Mutational analysis of a minibinder against a fructose-like EIIB component

The target is PTS system fructose-like EIIB component 2 from Escherichia coli O6:H1. Its binding site is formed by helices and an adjoining loop, and presents a largely nonpolar surface bordered by acidic and basic side chains.

Target sequence: MTKIIAVTACPSGVAHTYMAAEALESAAKAKGWEVKVETQGSIGLENELTAEDVASADMVILTKDIGIKFEERFAGKTIVRVNISDAVKRADAIMSKIEAHLAQTA

Starting sequence of the 78-residue minibinder: PPPPGDGPLSPEEAQAVRDIFYRAMNELERRLRRRGVSALSRREIRRVVEAAFAEYGYDYPPYLDLMYRVMVKMFGPQ

The predicted pose of the binder on its target:
Amino acid sequence: MTKIIAVTACPSGVAHTYMAAEALESAAKAKGWEVKVETQGSIGLENELTAEDVASADMVILTKDIGIKFEERFAGKTIVRVNISDAVKRADAIMSKIEAHLAQTA
Amino acid sequence: PPPPGDGPLSPEEAQAVRDIFYRAMNELERRLRRRGVSALSRREIRRVVEAAFAEYGYDYPPYLDLMYRVMVKMFGPQ
Repeated sequence: MTKIIAVTACPSGVAHTYMAAEALESAAKAKGWEVKVETQGSIGLENELTAEDVASADMVILTKDIGIKFEERFAGKTIVRVNISDAVKRADAIMSKIEAHLAQTA
Repeated sequence: PPPPGDGPLSPEEAQAVRDIFYRAMNELERRLRRRGVSALSRREIRRVVEAAFAEYGYDYPPYLDLMYRVMVKMFGPQ
């Protein structure tokens, strides 16, 4: 089973951070994939990705609007970087691009 | 306010989404506190989110549905 992990962070508050996280989760689940999304907002880290989560993940999605804390965790992983607005508005398209990539590398 | 297009959210759209989000969140928190309960029903959460969107005149159903799902995770049955 494909596993996606992600981190969302937004400079302008938690609204977009949470909405992007929900959108990515829903889109990955619609593909039948396992998914875990960590949020990094003004209230701190929530749903923090563990070393096991990172090791088992096939793809990492990071929002690029601001820097993600602890990015060194993802060294060696295939990373997709997205604007948070695209994560909110176009999560299905992001997952379709990932699906195509995984099909080429399977 | 105009509906979102295909590109990045405009500053106006981003602000509207933030305002609606906090309006809904504050009302749901208030209801939890007033009733002394740990969760609100999904139906009530949807009504509060819908009312917040209506108040701001923002008509984009995917954002409403997305925000509703976020609010269910925060305030709804676990």

All structures and binding outcomes described here are computational predictions, and none has been measured experimentally. Each variant is made from and compared with the parent, meaning the best design up to that point.

In the starting model, the binder's N-terminal loop runs past target Lys89 and Arg90, while its first helix covers target Val14, Ala15, His16, Tyr18 and Met19. Its third helix also crosses Met19, reaching from target Val88 to the acidic pair Glu22 and Glu25.

The first variant is p.Pro8Gln + p.Ala14Ile. Binder Pro8, in the loop, only grazes target Ser85 and Lys89, as Ala14, in the first helix, does target His16. The variant is level with the parent by the score and is not kept. Ile14 reaches target Ser12 and binder Asp6 engages target Lys64 and Asn83, but the loop loses backbone hydrogen bonds to target Lys89, so gains and losses may cancel.

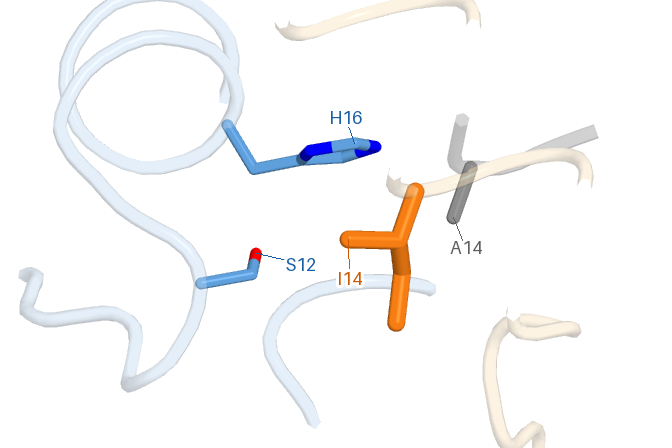
Binder p.Ala14Ile with target Ser12 and His16, showing the old side chain in gray, the new in orange and target residues in blue. These views use one predicted model apiece and draw its polar contacts as dashes; the text goes by what most predictions agree on, which may be fewer bonds.

The mutation p.Leu66Arg replaces a third-helix leucine that rests against target Met19, Glu22 and Ala23. By the score the variant is inferior, and it cannot be placed reliably on the target. Although Glu22 offers an opposite charge, the probable difficulty is that arginine brings a charged group to an otherwise nonpolar patch.

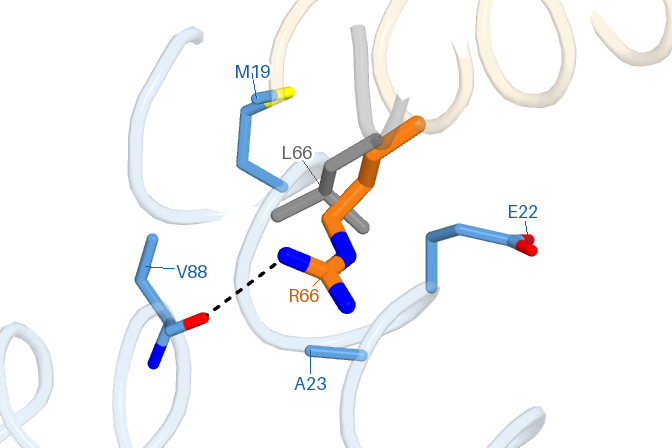
Binder p.Leu66Arg with target Met19, Glu22, Ala23 and Val88.

Next along that helix, p.Met67Phe alters a residue in marginal contact with target Met19. The result is comparable to the parent, which is retained. Phenylalanine also only brushes Met19, suggesting that the ring buries little additional surface.

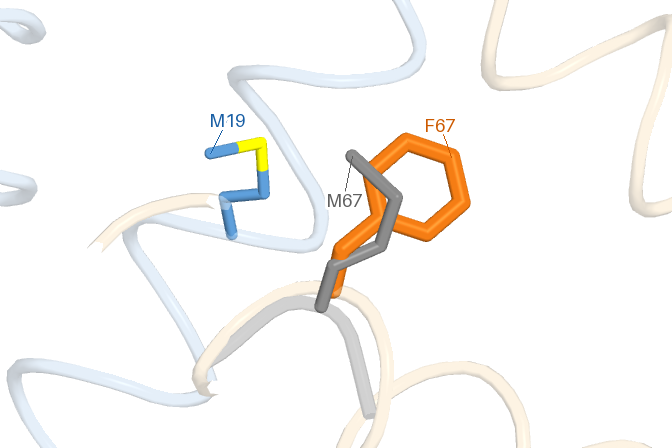
Binder p.Met67Phe beside target Met19.

In p.Lys73Tyr, the residue replaced is a third-helix lysine that forms salt bridges with target Glu22 and Glu25. This variant is markedly inferior by the score and yields no dependable binding geometry. Lost charge pairing may contribute, as may difficulty in accommodating a rigid aromatic ring, and this variant cannot separate the two.

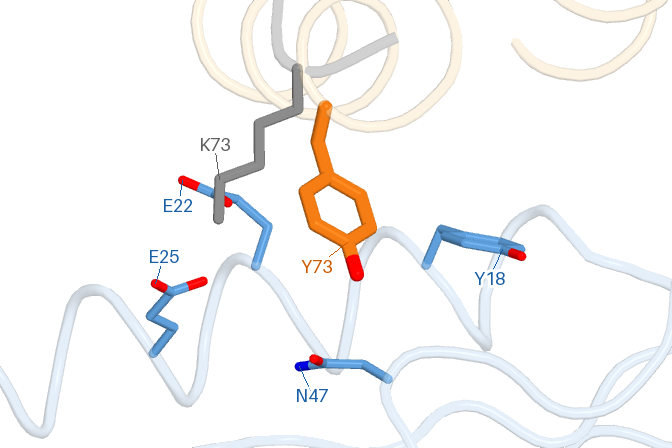
Binder p.Lys73Tyr with target Tyr18, Glu22, Glu25 and Asn47.

The variant p.Ala14Gln returns to the first-helix alanine at the edge of target His16. The score is essentially unchanged, and the parent stands. Glutamine only skims target His16 and Ser85, so its polar extension appears to add little. Elsewhere, binder Arg18 and Phe21 gain contacts while binder Tyr63 loses some.

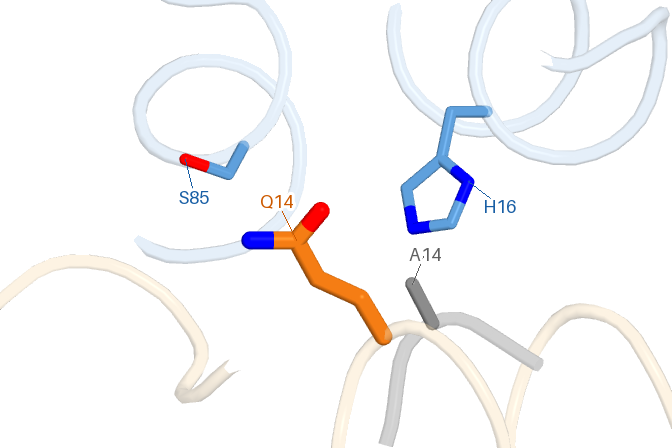
Binder p.Ala14Gln near target His16 and Ser85.

The pair p.Pro1Asn + p.Tyr63Met changes the binder's first residue, which has no persistent partner, and a third-helix tyrosine lying against target Met19, Val88 and Lys89. It is far superior by the score and becomes the parent. Met63 retains Met19 and Val88, while binder Pro8 settles against target Ser85 and Asp86, and binder Leu9 against Val88. A slimmer, flexible side chain at position 63 plausibly lets the loop approach more closely. Asn1 stays free of the target, although neither mutation is tested alone.

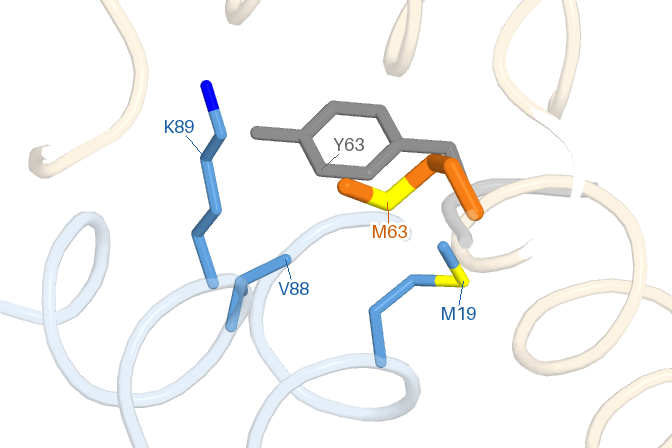
Binder p.Tyr63Met with target Met19, Val88 and Lys89.

On this background, p.Arg18His + p.Ala39Ser alters a first-helix arginine that hydrogen-bonds to the backbone of target Ser12, and a loop alanine outside the interface. The variant roughly ties with the parent and is set aside. His18 makes the same hydrogen bond and Ser39 finds no partner, which probably explains the tolerance.

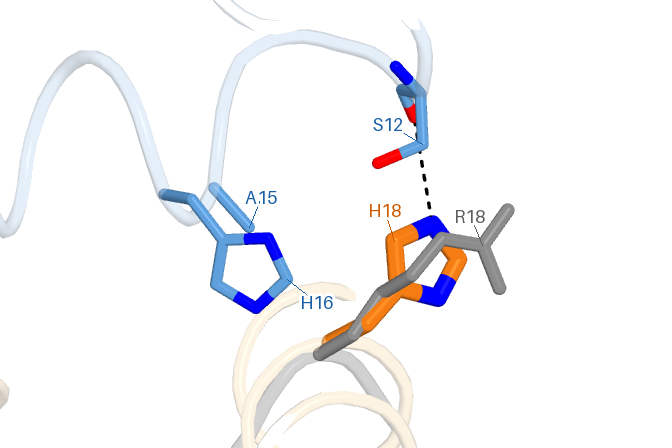
Binder p.Arg18His with target Ser12, Ala15 and His16.

Neither residue changed in p.Ser10Thr + p.Glu29Met, one in the loop and one in the first helix, touches the target consistently. The score hardly moves, leaving the parent in place. Both replacements likewise stay out of the interface, in keeping with their small effect.

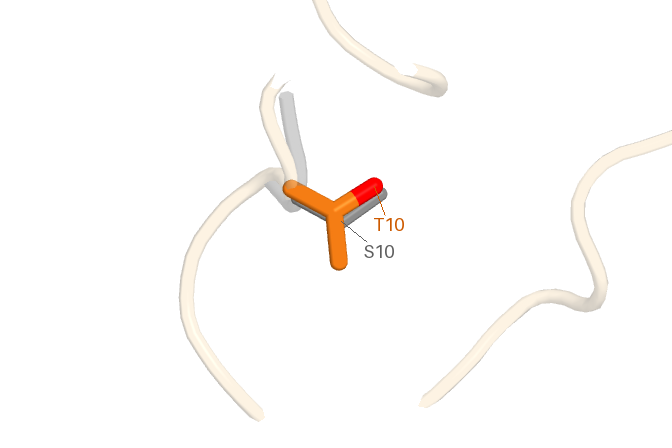
Binder p.Ser10Thr, with no target residue near enough to be drawn.

The mutation p.Leu9Met affects a loop leucine that now sits against target Ser85, Val88 and Lys89. This variant is superior by the score and is carried forward. Met9 keeps the same partners, while binder Glu13 and Met63 gain contact with target Lys89, and binder Leu66 with target Val88. The unbranched chain may allow the helices to fit more closely around this patch, even though binder Pro8 gives up its contacts.

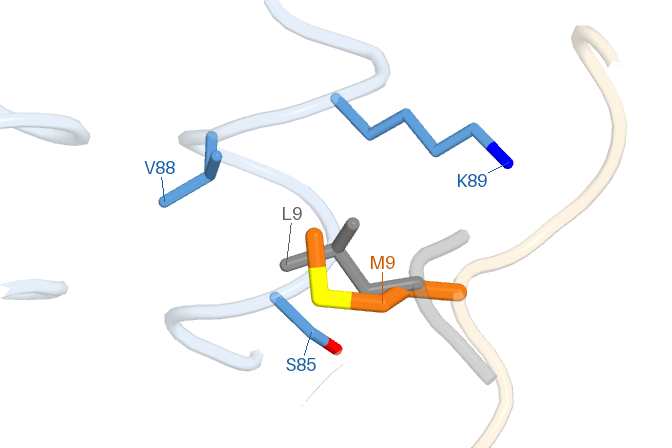
Binder p.Leu9Met with target Ser85, Val88 and Lys89.

In the third helix, p.Val70Phe enlarges a valine nestled among target Tyr18, Met19 and Glu22. The score places it as inferior to the parent. Phe70 keeps Tyr18 and Glu22 but loses Met19, as does binder Val17, and binder Lys73 comes near the like charge of target Lys29. The ring seems too large for the space and probably displaces the binder.

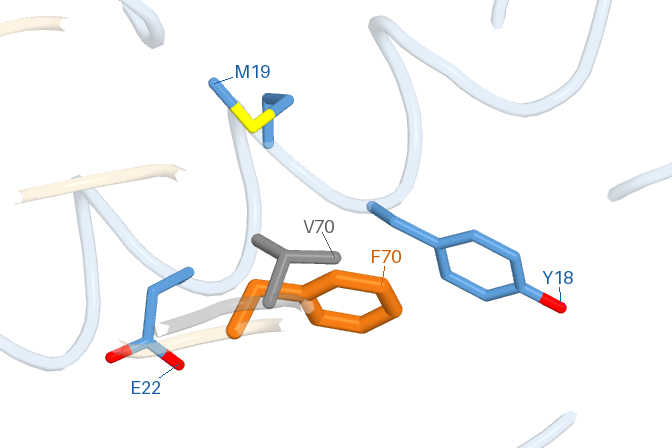
Binder p.Val70Phe with target Tyr18, Met19 and Glu22.

With p.Ala14Phe, an aromatic ring replaces the first-helix alanine, which in this parent has a backbone hydrogen bond to target His16. The variant is slightly superior by the score and becomes the parent. Phe14 preserves the bond and lies against target His16, Ile84 and Ser85. It apparently covers surface that isoleucine and glutamine did not, although those were tested in an earlier parent. Loss of the contact between binder Val17 and target Met19 may limit the gain.

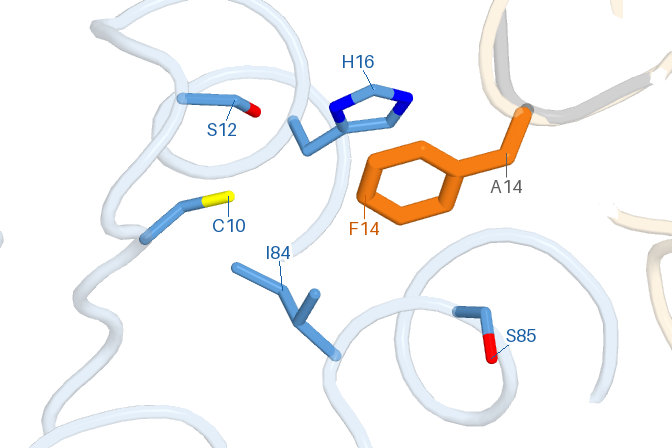
Binder p.Ala14Phe with target Cys10, Ser12, His16, Ile84 and Ser85.

The adjacent mutation p.Glu13Leu replaces a glutamate that forms a salt bridge with target Lys89. Variant and parent are about equal by the score, so glutamate stays. Leucine still leans on Lys89, suggesting that nonpolar contact with the lysine can stand in for charge pairing.

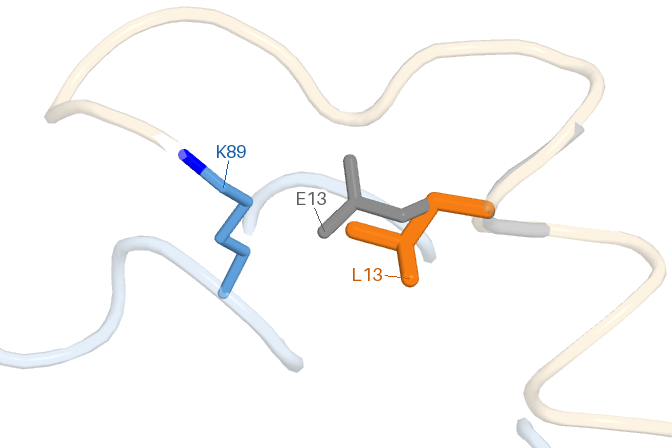
Binder p.Glu13Leu beside target Lys89.

The variant p.Tyr22Val + p.Leu66Met involves both interface helices. Binder Tyr22 contacts target Val14 and hydrogen-bonds to its backbone, while binder Leu66 covers target Met19, Glu22 and Ala23. No appreciable difference emerges in the score, and neither mutation is kept. Val22 falls out of contact, whereas Met66 retains the leucine's partners and adds target Val88. The effects may offset each other, or both may be small.

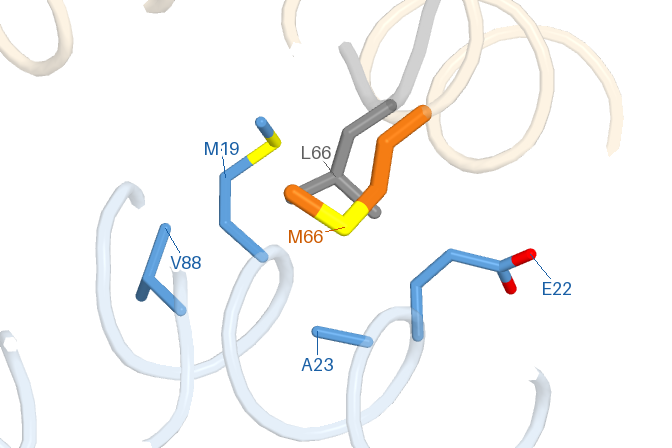
Binder p.Leu66Met with target Met19, Glu22, Ala23 and Val88.

Tested alone, p.Ser10Thr again changes the loop serine that lacks a stable target partner. It is neutral by the score and is not adopted. Threonine does not engage the target either, so its extra methyl group probably matters little.

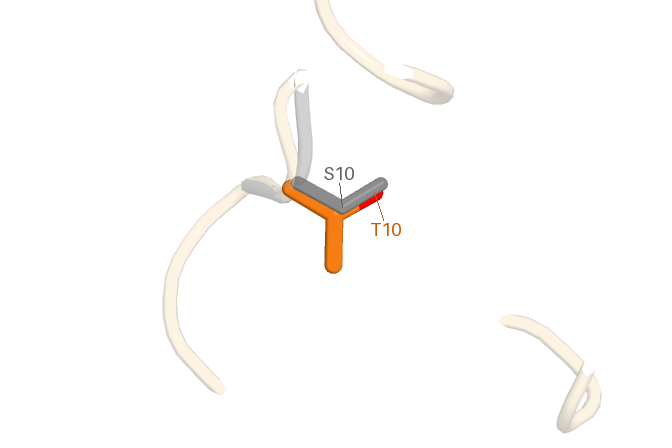
Binder p.Ser10Thr, with no target residue within drawing distance.

The single mutation p.Arg18His replaces an arginine that now rests on target His16 as well as bonding to the backbone of target Ser12. The variant is on a par with the parent, which remains. Histidine reproduces both interactions, implying that neither the full length nor the permanent charge of arginine is required.

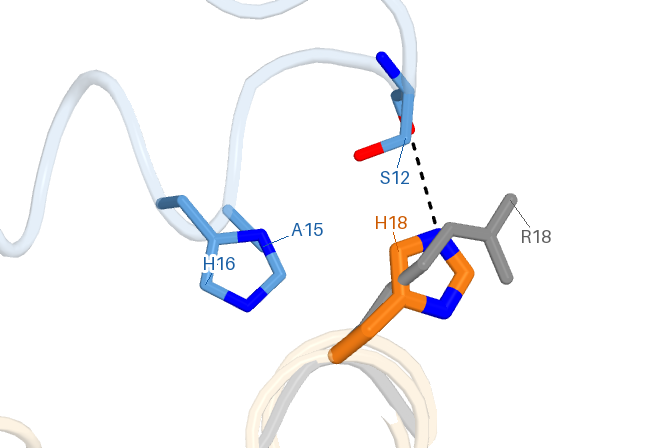
Binder p.Arg18His near target Ser12, Ala15 and His16.

In p.Phe21Ile + p.Met63Asp, the first-helix phenylalanine being replaced covers target Ala15, Tyr18 and Met19, and the third-helix methionine contacts target Met19, Val88 and Lys89. The variant is far inferior by the score, and its position on the target is uncertain. Removing the ring and placing a carboxylate against nonpolar residues could each disrupt the region around target Met19, but their contributions cannot be separated.

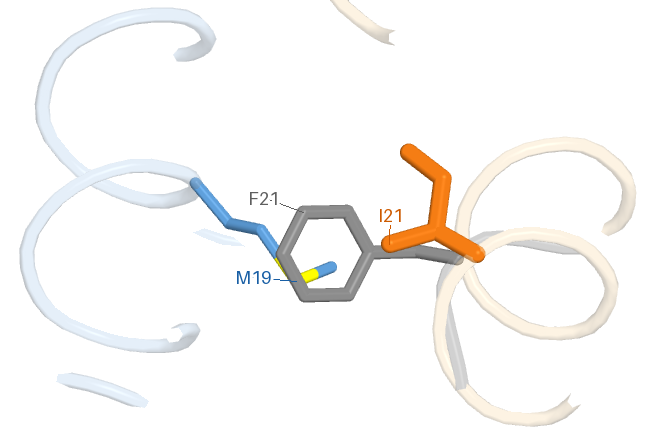
Binder p.Phe21Ile with target Met19, the parent being superposed on the variant's pose.

The combination p.Phe21Val + p.Val70Tyr changes the same phenylalanine together with the valine that meets target Tyr18, Met19 and Glu22. By the score it is greatly inferior, with no trustworthy arrangement of the complex. Valine may leave a gap at position 21, and tyrosine may crowd position 70 as phenylalanine appeared to, though neither effect is isolated here.

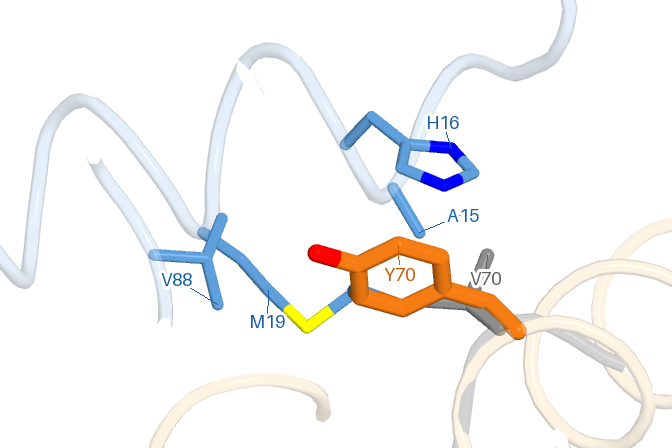
Binder p.Val70Tyr with target Ala15, His16, Met19 and Val88, the parent being superposed on the variant's pose.

The variant p.Tyr60Trp + p.Lys73Ile replaces a loop tyrosine lying against target Lys89 and the lysine paired with target Glu22 and Glu25. It is about equivalent to the parent by the score and is not retained. Trp60 maintains the Lys89 contact, while Ile73 merely grazes Glu22. The salt bridges are therefore dispensable in this setting. The earlier result with tyrosine at position 73 may owe more to its shape, although the different parent or compensation by Trp60 could also explain the contrast.

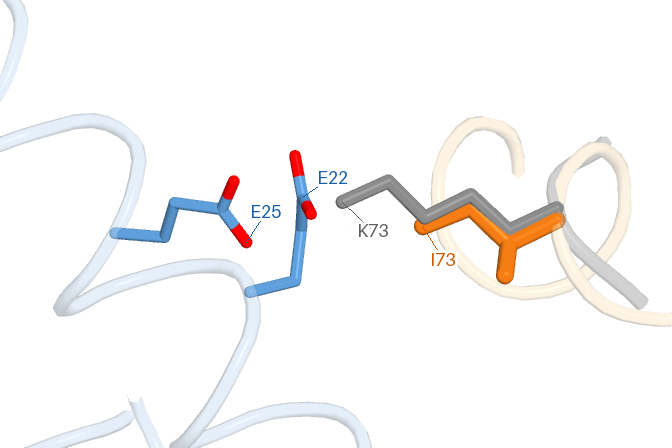
Binder p.Lys73Ile with target Glu22 and Glu25.

The best design overall is p.Pro1Asn + p.Leu9Met + p.Ala14Phe + p.Tyr63Met. It is far superior to the starting design by the score, and its interface is predicted with confidence.

Final sequence: NPPPGDGPMSPEEFQAVRDIFYRAMNELERRLRRRGVSALSRREIRRVVEAAFAEYGYDYPPMLDLMYRVMVKMFGPQ

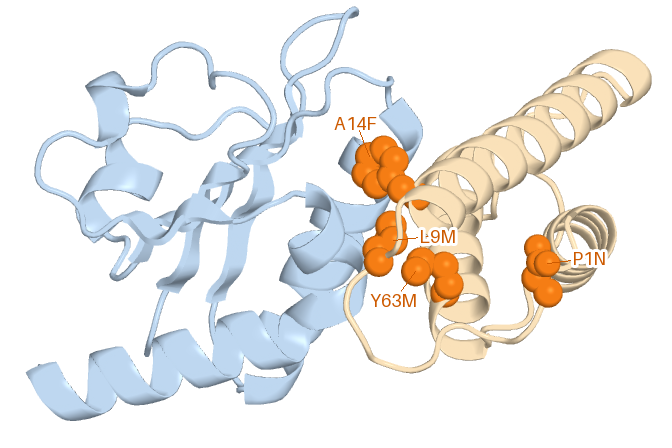
The whole final complex, with the target in pale blue, the binder in pale orange and side chains that differ from the start as orange spheres.

Against this target, the predictions favor closely fitted nonpolar side chains around target Met19, supplied by binder Phe21, Met63, Leu66 and Val70. Position 66 appears to accept leucine or methionine, position 70 suits a compact residue, and the ring at position 21 is best retained, although it is only ever replaced alongside another mutation. Near target Val88 and Lys89, flexible methionine is favored at binder position 9 and probably at 63, while phenylalanine at position 14 adds a small predicted benefit over target His16, Ile84 and Ser85.

The rim is more permissive. The binder's loop backbone hydrogen-bonds to target Lys89 and Arg90, binder position 18 takes arginine or histidine to reach the backbone of target Ser12, and position 13 takes glutamate or leucine. Binder Arg69 and Lys73 complement the target's acidic edge, though the lysine is not always needed. The predictions argue against arginine at binder position 66, aromatic bulk at 70, tyrosine at 73 and, less certainly, aspartate at 63 or a smaller branched residue at 21.